Mutations in a nanobody modelled against a sigma-70 region 2 domain protein

The target is a bacterial RNA polymerase sigma-70 region 2 domain-containing protein.

Target sequence: MAGHTDKEEKEFVQLLVTHQSVIRAYVISLLPGLAEAEDVIQNTNEVLWTKRESFELGTNFKAWALTTARFQVMALQQTLKKENRAPLDEDVFNLIAE

Starting nanobody, numbered sequentially along the chain: QVQLQESGGGLVQPGGSLRLSCAASGRIPSNYASSWFRQAPGKEREFVAVASLALDLTFYADSVQGRFTVSRDDAKNTVYLQMNSLKPEDTAVYYCAIETFAGRDSSYVYWGQGTQVTVSA

Predicted starting complex, target first:
């Protein structure tokens, strides 16, 4: 796993900032009307930041970010099932197939 | 470019175990997600498991939670599904899938050909 230099961290921050609207729109499309969507967006950004050295600069950041968001939605769905709340649409688990 | 080949399927008695392997030909980036799906005759394909080491995320379908475990060996370019306490309901063709980040706009998804698992007395 390659570490990021200070210059590389600045480049990552620019990618993160410029992709905020697409991340938000994607999470909202997966969780329409759910209050937890804002928490998922925040958690997605935290994971993108904490796992930033796993992302290879110069590759497809949008795909990385949206895949991360999808997994955070999956984590929410698992939490909601444990709390005996109505489950989310299972299509989120099958999106990789399409 | 990348081809996936599952192996390790077969006939096993209820309560038995199998380990499925999914070997990739060619190079894949270390930052990938791997999934397993299965399809029984007359049913739609269903999710079994997904894992990403880089994202520290692993999820299992409720029907296999606690019985199945995913793992990977990057040196061998192989993903595994350890299946324990097998039940007749686990009978299906199992498919692996790997999602990578290549190209400019979307993830690439690679699918294996499938391996048959049959659980019967």
């Amino acid at each position: 796993m390659a570490g990021h230099t200070d210059k590389e961290e600045k480049e990552f921050v620019q990618l993160l900032v410029t992709h905020q609207s697409v991340i938000r729109a994607y999470v909202i499309s997966l969780l329409p009307g759910l209050a937890e969507a804002e928490d998922v967006i925040q958690n997605t950004n935290e994971v993108l930041w904490t796992k930033r050295e796993s992302f290879e600069l110069g590759t497809n950041f949008k795909a990385w970010a949206l895949t991360t968001a999808r997994f955070q939605v999956m984590a929410l769905q698992q939490t909601l099932k444990k709390e005996n709340r109505a489950p989310l649409d299972e299509d989120v688990f099958n999106l990789i197939a399409e | 470019q990348v081809q996936l080949q599952e192996s390790g399927g077969g006939l096993v008695q209820p309560g038995g175990s199998l380990r499925l392997s999914c070997a990739a030909s060619g190079r894949i980036p270390s930052n990938y997600a791997s999934s397993w799906f299965r399809q029984a005759p007359g049913k739609e394909r269903e999710f079994v498991a997904v894992a990403s080491l880089a994202l520290d995320l692993t999820f299992y379908a409720d029907s296999v939670q606690g019985r199945f475990t995913v793992s990977r060996d990057d040196a061998k370019n192989t993903v595994y599904l350890q299946m324990n306490s097998l039940k007749p309901e686990d009978t299906a063709v199992y498919y692996c899938a790997i999602e990578t980040f290549a190209g400019r706009d979307s993830s690439y998804v690679y699918w294996g050909q499938g391996t048959q698992v049959t659980v019967s007395a």

All structures and outcomes here are computed rather than measured, with binding predicted from how a model scores the interface.

1. Glu99Phe + Arg104Ser, both in CDR3, ranks worse than the starting sequence, which remains the parent. Binder Glu99 forms a salt bridge with target Arg70 and lies against Ile96, while binder Arg104 only grazes target Asn60. Phenylalanine cannot keep that charge pair, but the mutant is not placed reliably and neither mutation can be singled out.

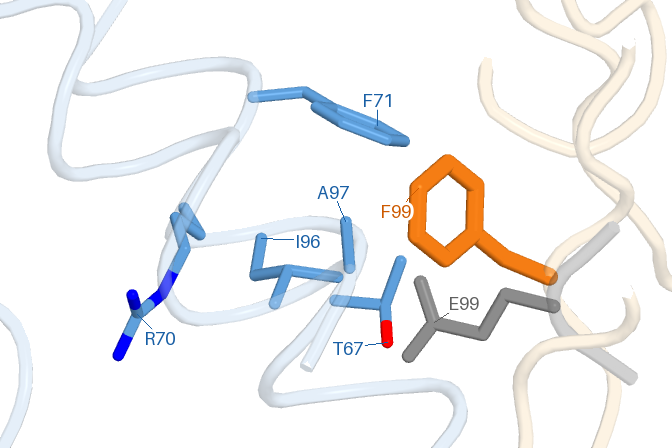
Glu99Phe near target Thr67, Arg70, Phe71 and Ile96, with the old side chain gray, the new one orange and target residues blue. Only one of the repeated predictions is pictured each time, with dashes for its possible hydrogen bonds; the text follows the consensus of the predictions, so the two can differ.

2. Ser52Gly + Asp56Leu, in CDR2, is predicted to diminish binding and is dropped. In the parent sequence, Ser52 rests on target Phe71 and Asp56 brushes target Lys51. The mutant's pose is uncertain; losing a side chain beside the ring, or a negative charge near the lysine, could be responsible.

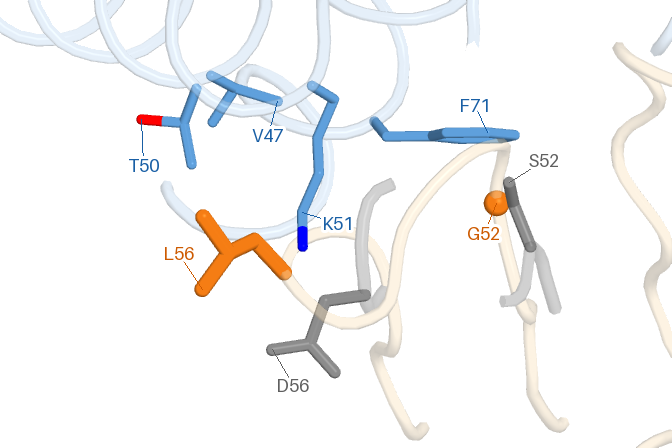
Ser52Gly + Asp56Leu with target Val47, Thr50, Lys51 and Phe71.

3. Val50Tyr is inferior by the score and is not kept. This CDR2 valine sits against target Phe71. With tyrosine the model finds no dependable arrangement, suggesting that a space suited to a compact hydrophobic group cannot take a large ring.

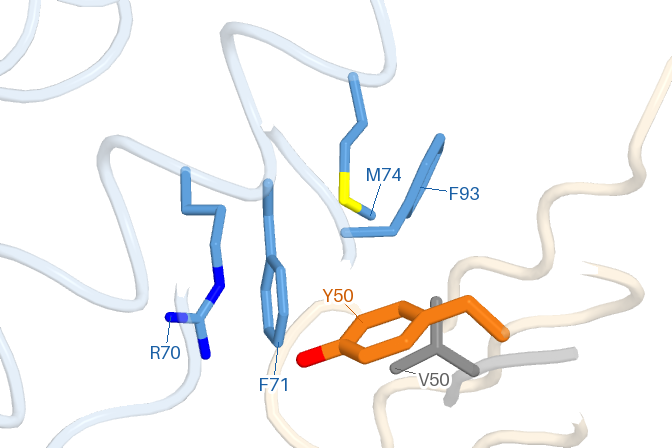
Val50Tyr among target Arg70, Phe71, Met74 and Phe93.

4. Pro29Ser + Gly103Ser ranks better and becomes the parent sequence. In CDR1, Pro29 has no lasting contact, whereas serine just reaches target Glu56. CDR3 position 103 skims target Asn60 both before and after. These faint contacts do not explain the gain, though replacing proline and glycine may alter the shapes the loops prefer.

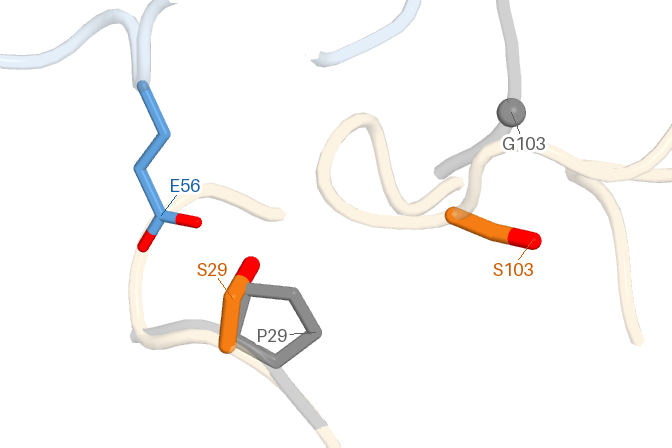
Pro29Ser + Gly103Ser near target Glu56, with the old binder laid onto the new pose.

5. Glu99Asp + Val109Asp, in CDR3, is predicted to be tolerated but brings no gain, so the parent sequence stands. The shorter Asp99 keeps the salt bridge to target Arg70 but lacks the glutamate's hydrogen bond to Thr67 and contact with Ile96. Neither residue at binder position 109 holds a steady contact. The pose shifts: binder Phe101 leaves target Trp64, while binder Asn31 meets that ring and hydrogen-bonds to target Thr59 and the Asn60 backbone, perhaps offsetting the losses.

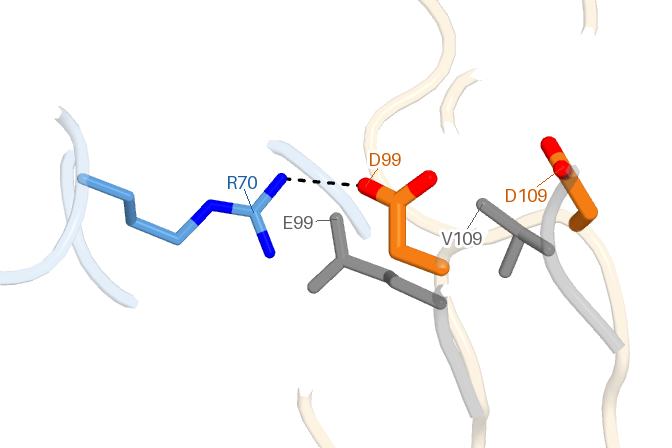
Glu99Asp + Val109Asp near target Arg70, with the old binder laid onto the new pose.

6. With Leu55Pro + Leu57Asn, predicted binding is weaker, and the mutant is set aside. Both CDR2 leucines cover target Phe71, and Leu55 also reaches target Lys51 and Thr68. No trustworthy pose emerges. Proline constrains the backbone and asparagine is polar, so either could spoil this hydrophobic cover.

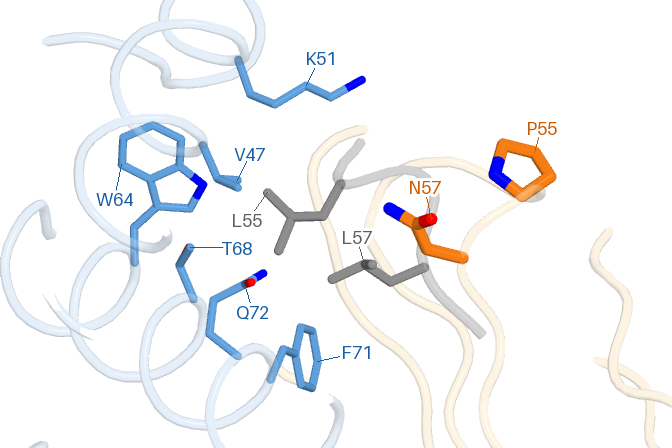
Leu55Pro + Leu57Asn laid onto the earlier design's pose, with target Lys51, Trp64, Thr68 and Phe71.

7. Ser35Leu ranks far worse and is discarded. The serine, at the end of CDR1, makes only glancing contact with target Ile96, and the mutant cannot be docked with confidence. So little contact hardly explains so large a loss; leucine may crowd the interface or the nanobody's own neighbouring side chains.

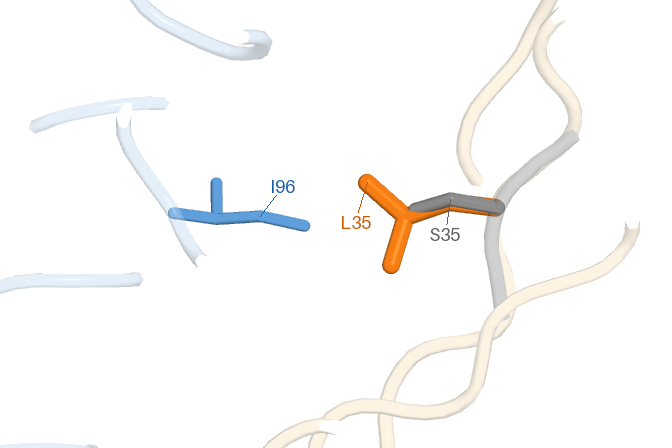
Ser35Leu beside target Ile96.

8. Ser52Met is predicted to boost binding greatly and is carried forward. Where the CDR2 serine meets only target Phe71, methionine spans Trp64, Thr67 and Phe71. Its long, flexible, nonpolar side chain plausibly fills the space between the two rings. Nearby contacts rearrange: binder Leu55 trades target Phe71 for Trp64, and binder Phe59 trades target Ala75 for Phe93. Binder Asn31 gains a hydrogen bond to target Trp64, while binder Glu99 loses its bond to target Thr67.

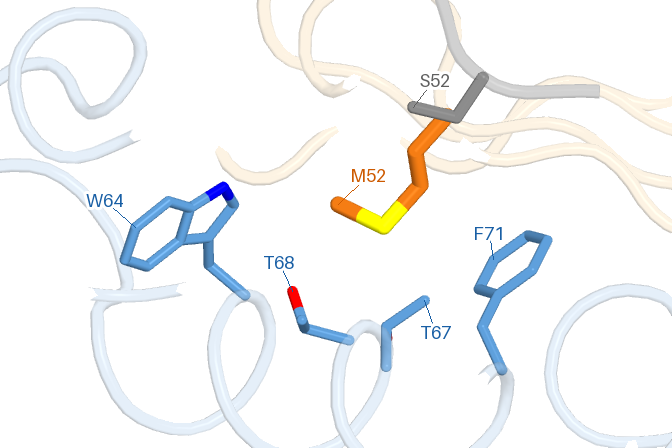
Ser52Met with target Trp64, Thr67, Thr68 and Phe71.

9. Glu99Arg + Ser107Thr, in CDR3, is superior by the score and becomes the parent sequence. Glu99 by now only brushes target Thr67 and Leu95, so the charge reversal breaks no steady salt bridge. Arg99 lightly meets target Glu98, whose charge may suit it, and binder position 107 remains at the fringe of target Asn60 and Ala63. Binder Asn31 gains a hydrogen bond to the target Ser54 backbone, while binder Phe47 and Val50 lose target Phe93 and Met74, respectively. Neither mutation can be credited alone.

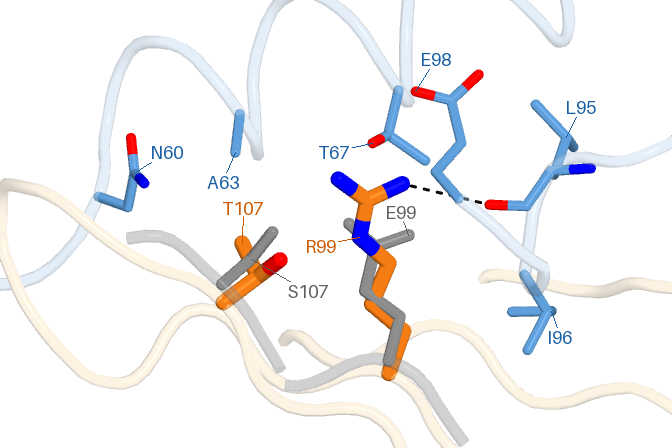
Glu99Arg + Ser107Thr with target Asn60, Ala63, Thr67, Leu95 and Glu98.

10. Ser30Asn + Val109Ser leaves the ranking about level and is not adopted. CDR1 position 30 exchanges a slight touch on target Ser54 for one on Glu56, and CDR3 position 109 still has no persistent partner. Both appear peripheral, and losing the backbone hydrogen bond between binder Ser103 and target Asn60 has no evident net cost.

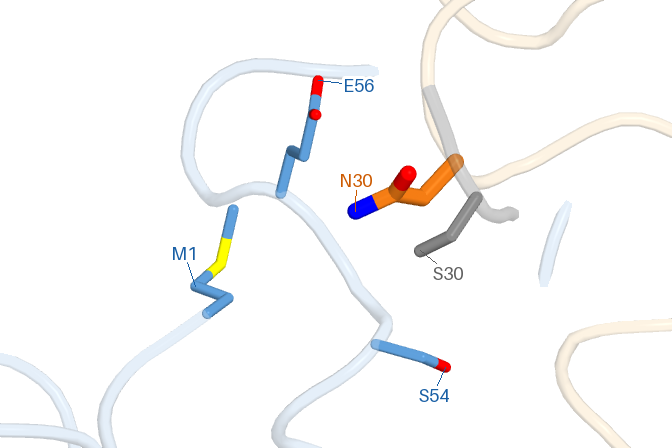
Ser30Asn near target Met1, Ser54 and Glu56.

11. Asn31Asp + Arg99Met is predicted to be damaging, so the parent sequence is retained. CDR1 position 31 stays against target Trp64, but its hydrogen bond moves from the target Ser54 backbone to that of Glu56. Met99 settles on target Thr67 and Phe93, the latter also meeting binder Ser35 and Ala97, while framework Asp62 loses its hydrogen bond to target Gln78. The added packing does not compensate, possibly because both mutations make the binder more negative near acidic target residues.

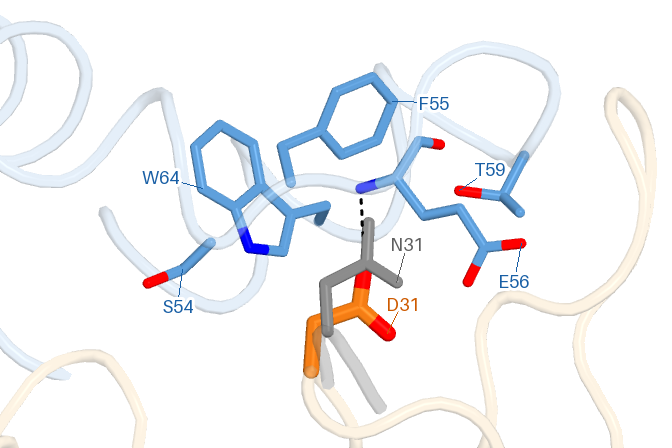
Asn31Asp with target Ser54, Phe55, Glu56, Thr59 and Trp64.

12. Ser103Gly + Arg104Lys, in CDR3, ranks about the same, and the parent sequence is unchanged. Glycine preserves the hydrogen bond to target Asn60, which joins the two backbones and needs no side chain. Lysine keeps the positive charge but only skirts target Gly58, Thr59 and Asn60, whereas arginine lies against Gly58. Binder Met52 also loses contact with target Trp64, without an apparent overall penalty.

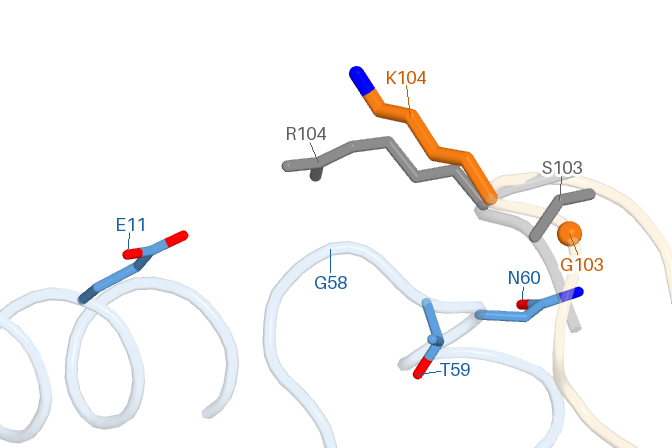
Ser103Gly + Arg104Lys with target Glu11, Gly58, Thr59 and Asn60.

13. Predicted binding is much weaker for Ser30Tyr + Asp105Glu, which is rejected. Ser30 in CDR1 and Asp105 in CDR3 have only marginal contacts, with target Ser54 and Asn60 respectively, and the mutant's placement is unresolved. Since asparagine is accommodated at position 30, tyrosine may be too bulky, but the longer acid at 105 could also be at fault.

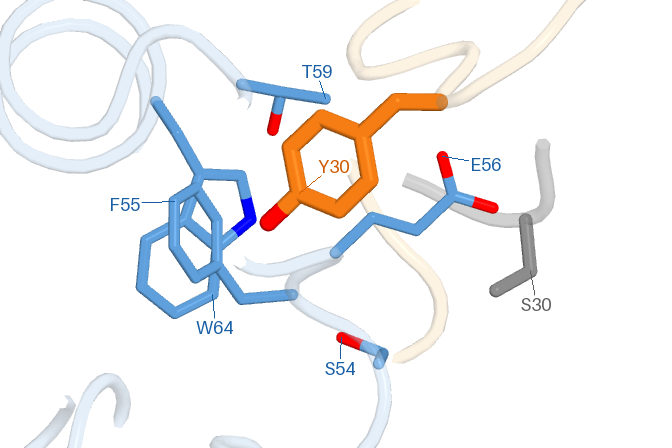
Ser30Tyr laid onto the earlier design's pose, with target Ser54, Phe55, Glu56 and Trp64.

14. Met52Asn + Arg104Ser is far inferior by the score and goes no further. The short, polar Asn52 keeps target Phe71 but gives up Trp64 and Thr67, and Ser104 has only a loose association with target Gly58 to Asn60. Binder Phe101 loses its backbone bond to target Asn60, and binder Arg99 approaches the like-charged target Arg70. Binder Phe47 and Val50 regain target Phe93 and Met74, to no avail. Losing methionine's reach is a likely cause, though not isolated here.

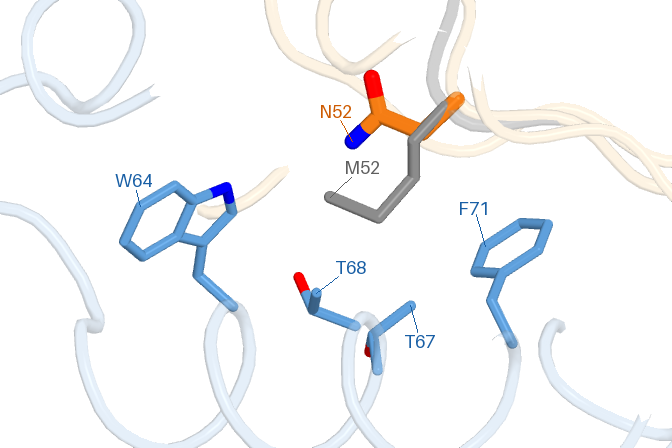
Met52Asn with target Trp64, Thr67, Thr68 and Phe71.

15. Phe101Val + Arg104Ser, in CDR3, is predicted to diminish binding sharply and is abandoned. Phe101 lies across target Ala63, Trp64 and Thr67, while its backbone hydrogen-bonds to target Thr59 and Asn60. Valine retains only Ala63 and Trp64, and Ser104 loses arginine's hold on target Gly58. Binder Asn31, Met52 and Ser103 also lose their links to target Ser54, Trp64 and Asn60, respectively, although binder Tyr60 gains a backbone hydrogen bond to target Gln78. The ring may anchor the loop, but Arg104Ser occurs only in mutants that rank worse and may share the blame.

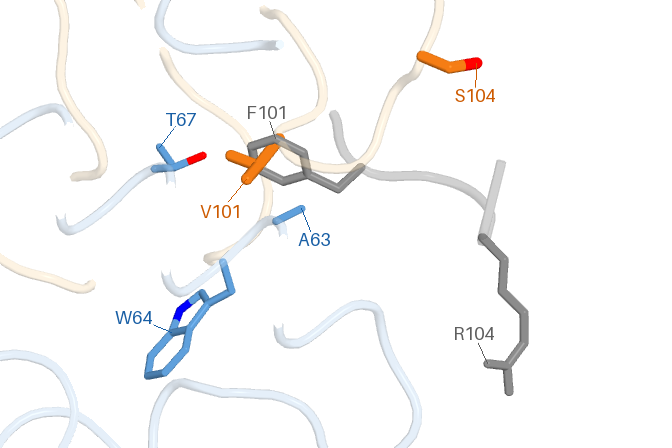
Phe101Val + Arg104Ser with target Ala63, Trp64 and Thr67, the old binder laid onto the new pose.

16. Asn31Arg + Phe59Asn ranks far below the parent sequence and is not retained. Asn31 in CDR1 bonds to the target Ser54 backbone and rests on Trp64; Phe59 in CDR2 covers target Phe71, Met74 and Gln78. The mutant yields no credible pose. Arginine may be too long for the first site, and asparagine too small and polar for the second.

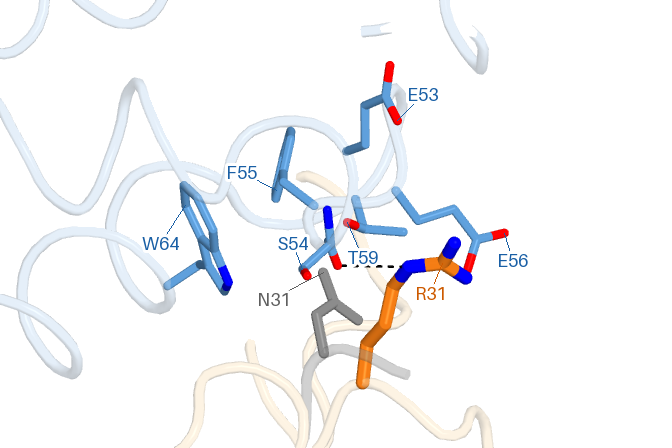
Asn31Arg with target Glu53, Ser54, Glu56 and Trp64.

17. Met52Gln + Ser103Gly gives weaker predicted binding, so the parent sequence stays. Gln52 contacts target Phe71 but not Trp64 or Thr67, and binder Phe59 slips off Phe71. Gly103 keeps its backbone bond to target Asn60 and is tolerated in mutant 12, which points to position 52. Glutamine is about as long as methionine, so nonpolar character seems to matter as well as reach.

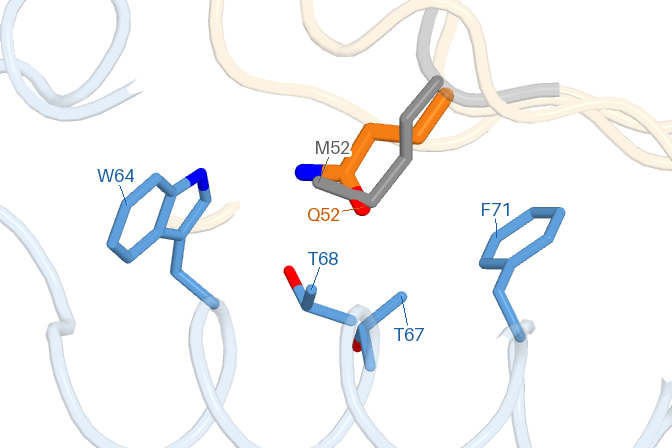
Met52Gln with target Trp64, Thr67, Thr68 and Phe71.

The best design is mutant 9, carrying Pro29Ser + Ser52Met + Glu99Arg + Gly103Ser + Ser107Thr. It ranks far better than the start, and its predicted interface is moderately confident.

Final sequence: QVQLQESGGGLVQPGGSLRLSCAASGRISSNYASSWFRQAPGKEREFVAVAMLALDLTFYADSVQGRFTVSRDDAKNTVYLQMNSLKPEDTAVYYCAIRTFASRDSTYVYWGQGTQVTVSA

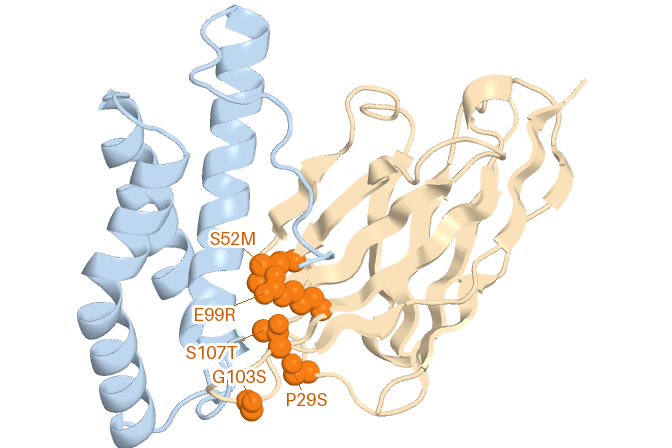
The final complex, with the target pale blue, the binder pale orange and side chains that differ from the start as orange spheres.

The predictions favor hydrophobic cover over the helical target surface formed by Trp64, Thr67, Thr68 and Phe71. The clearest preference is for a long, nonpolar methionine at binder position 52, accompanied by compact Val50, Leu55 and Leu57, and aromatic Phe59 and Phe101. Around this core, binder Asn31 bonds to the target Ser54 backbone, binder Asp56 pairs with target Lys51, and binder Asp62 bonds to target Gln78. The CDR3 backbone at 101, 103 and 106 holds target Asn60, with a long basic side chain at 104 alongside. Binder position 109 appears permissive, and the preference for arginine at 99 is tentative.

The predictions disfavor extra bulk at binder positions 35 and 50. Paired mutations also caution against small or polar replacements in the hydrophobic core, charge at 31, a large ring at 30 and serine at 104.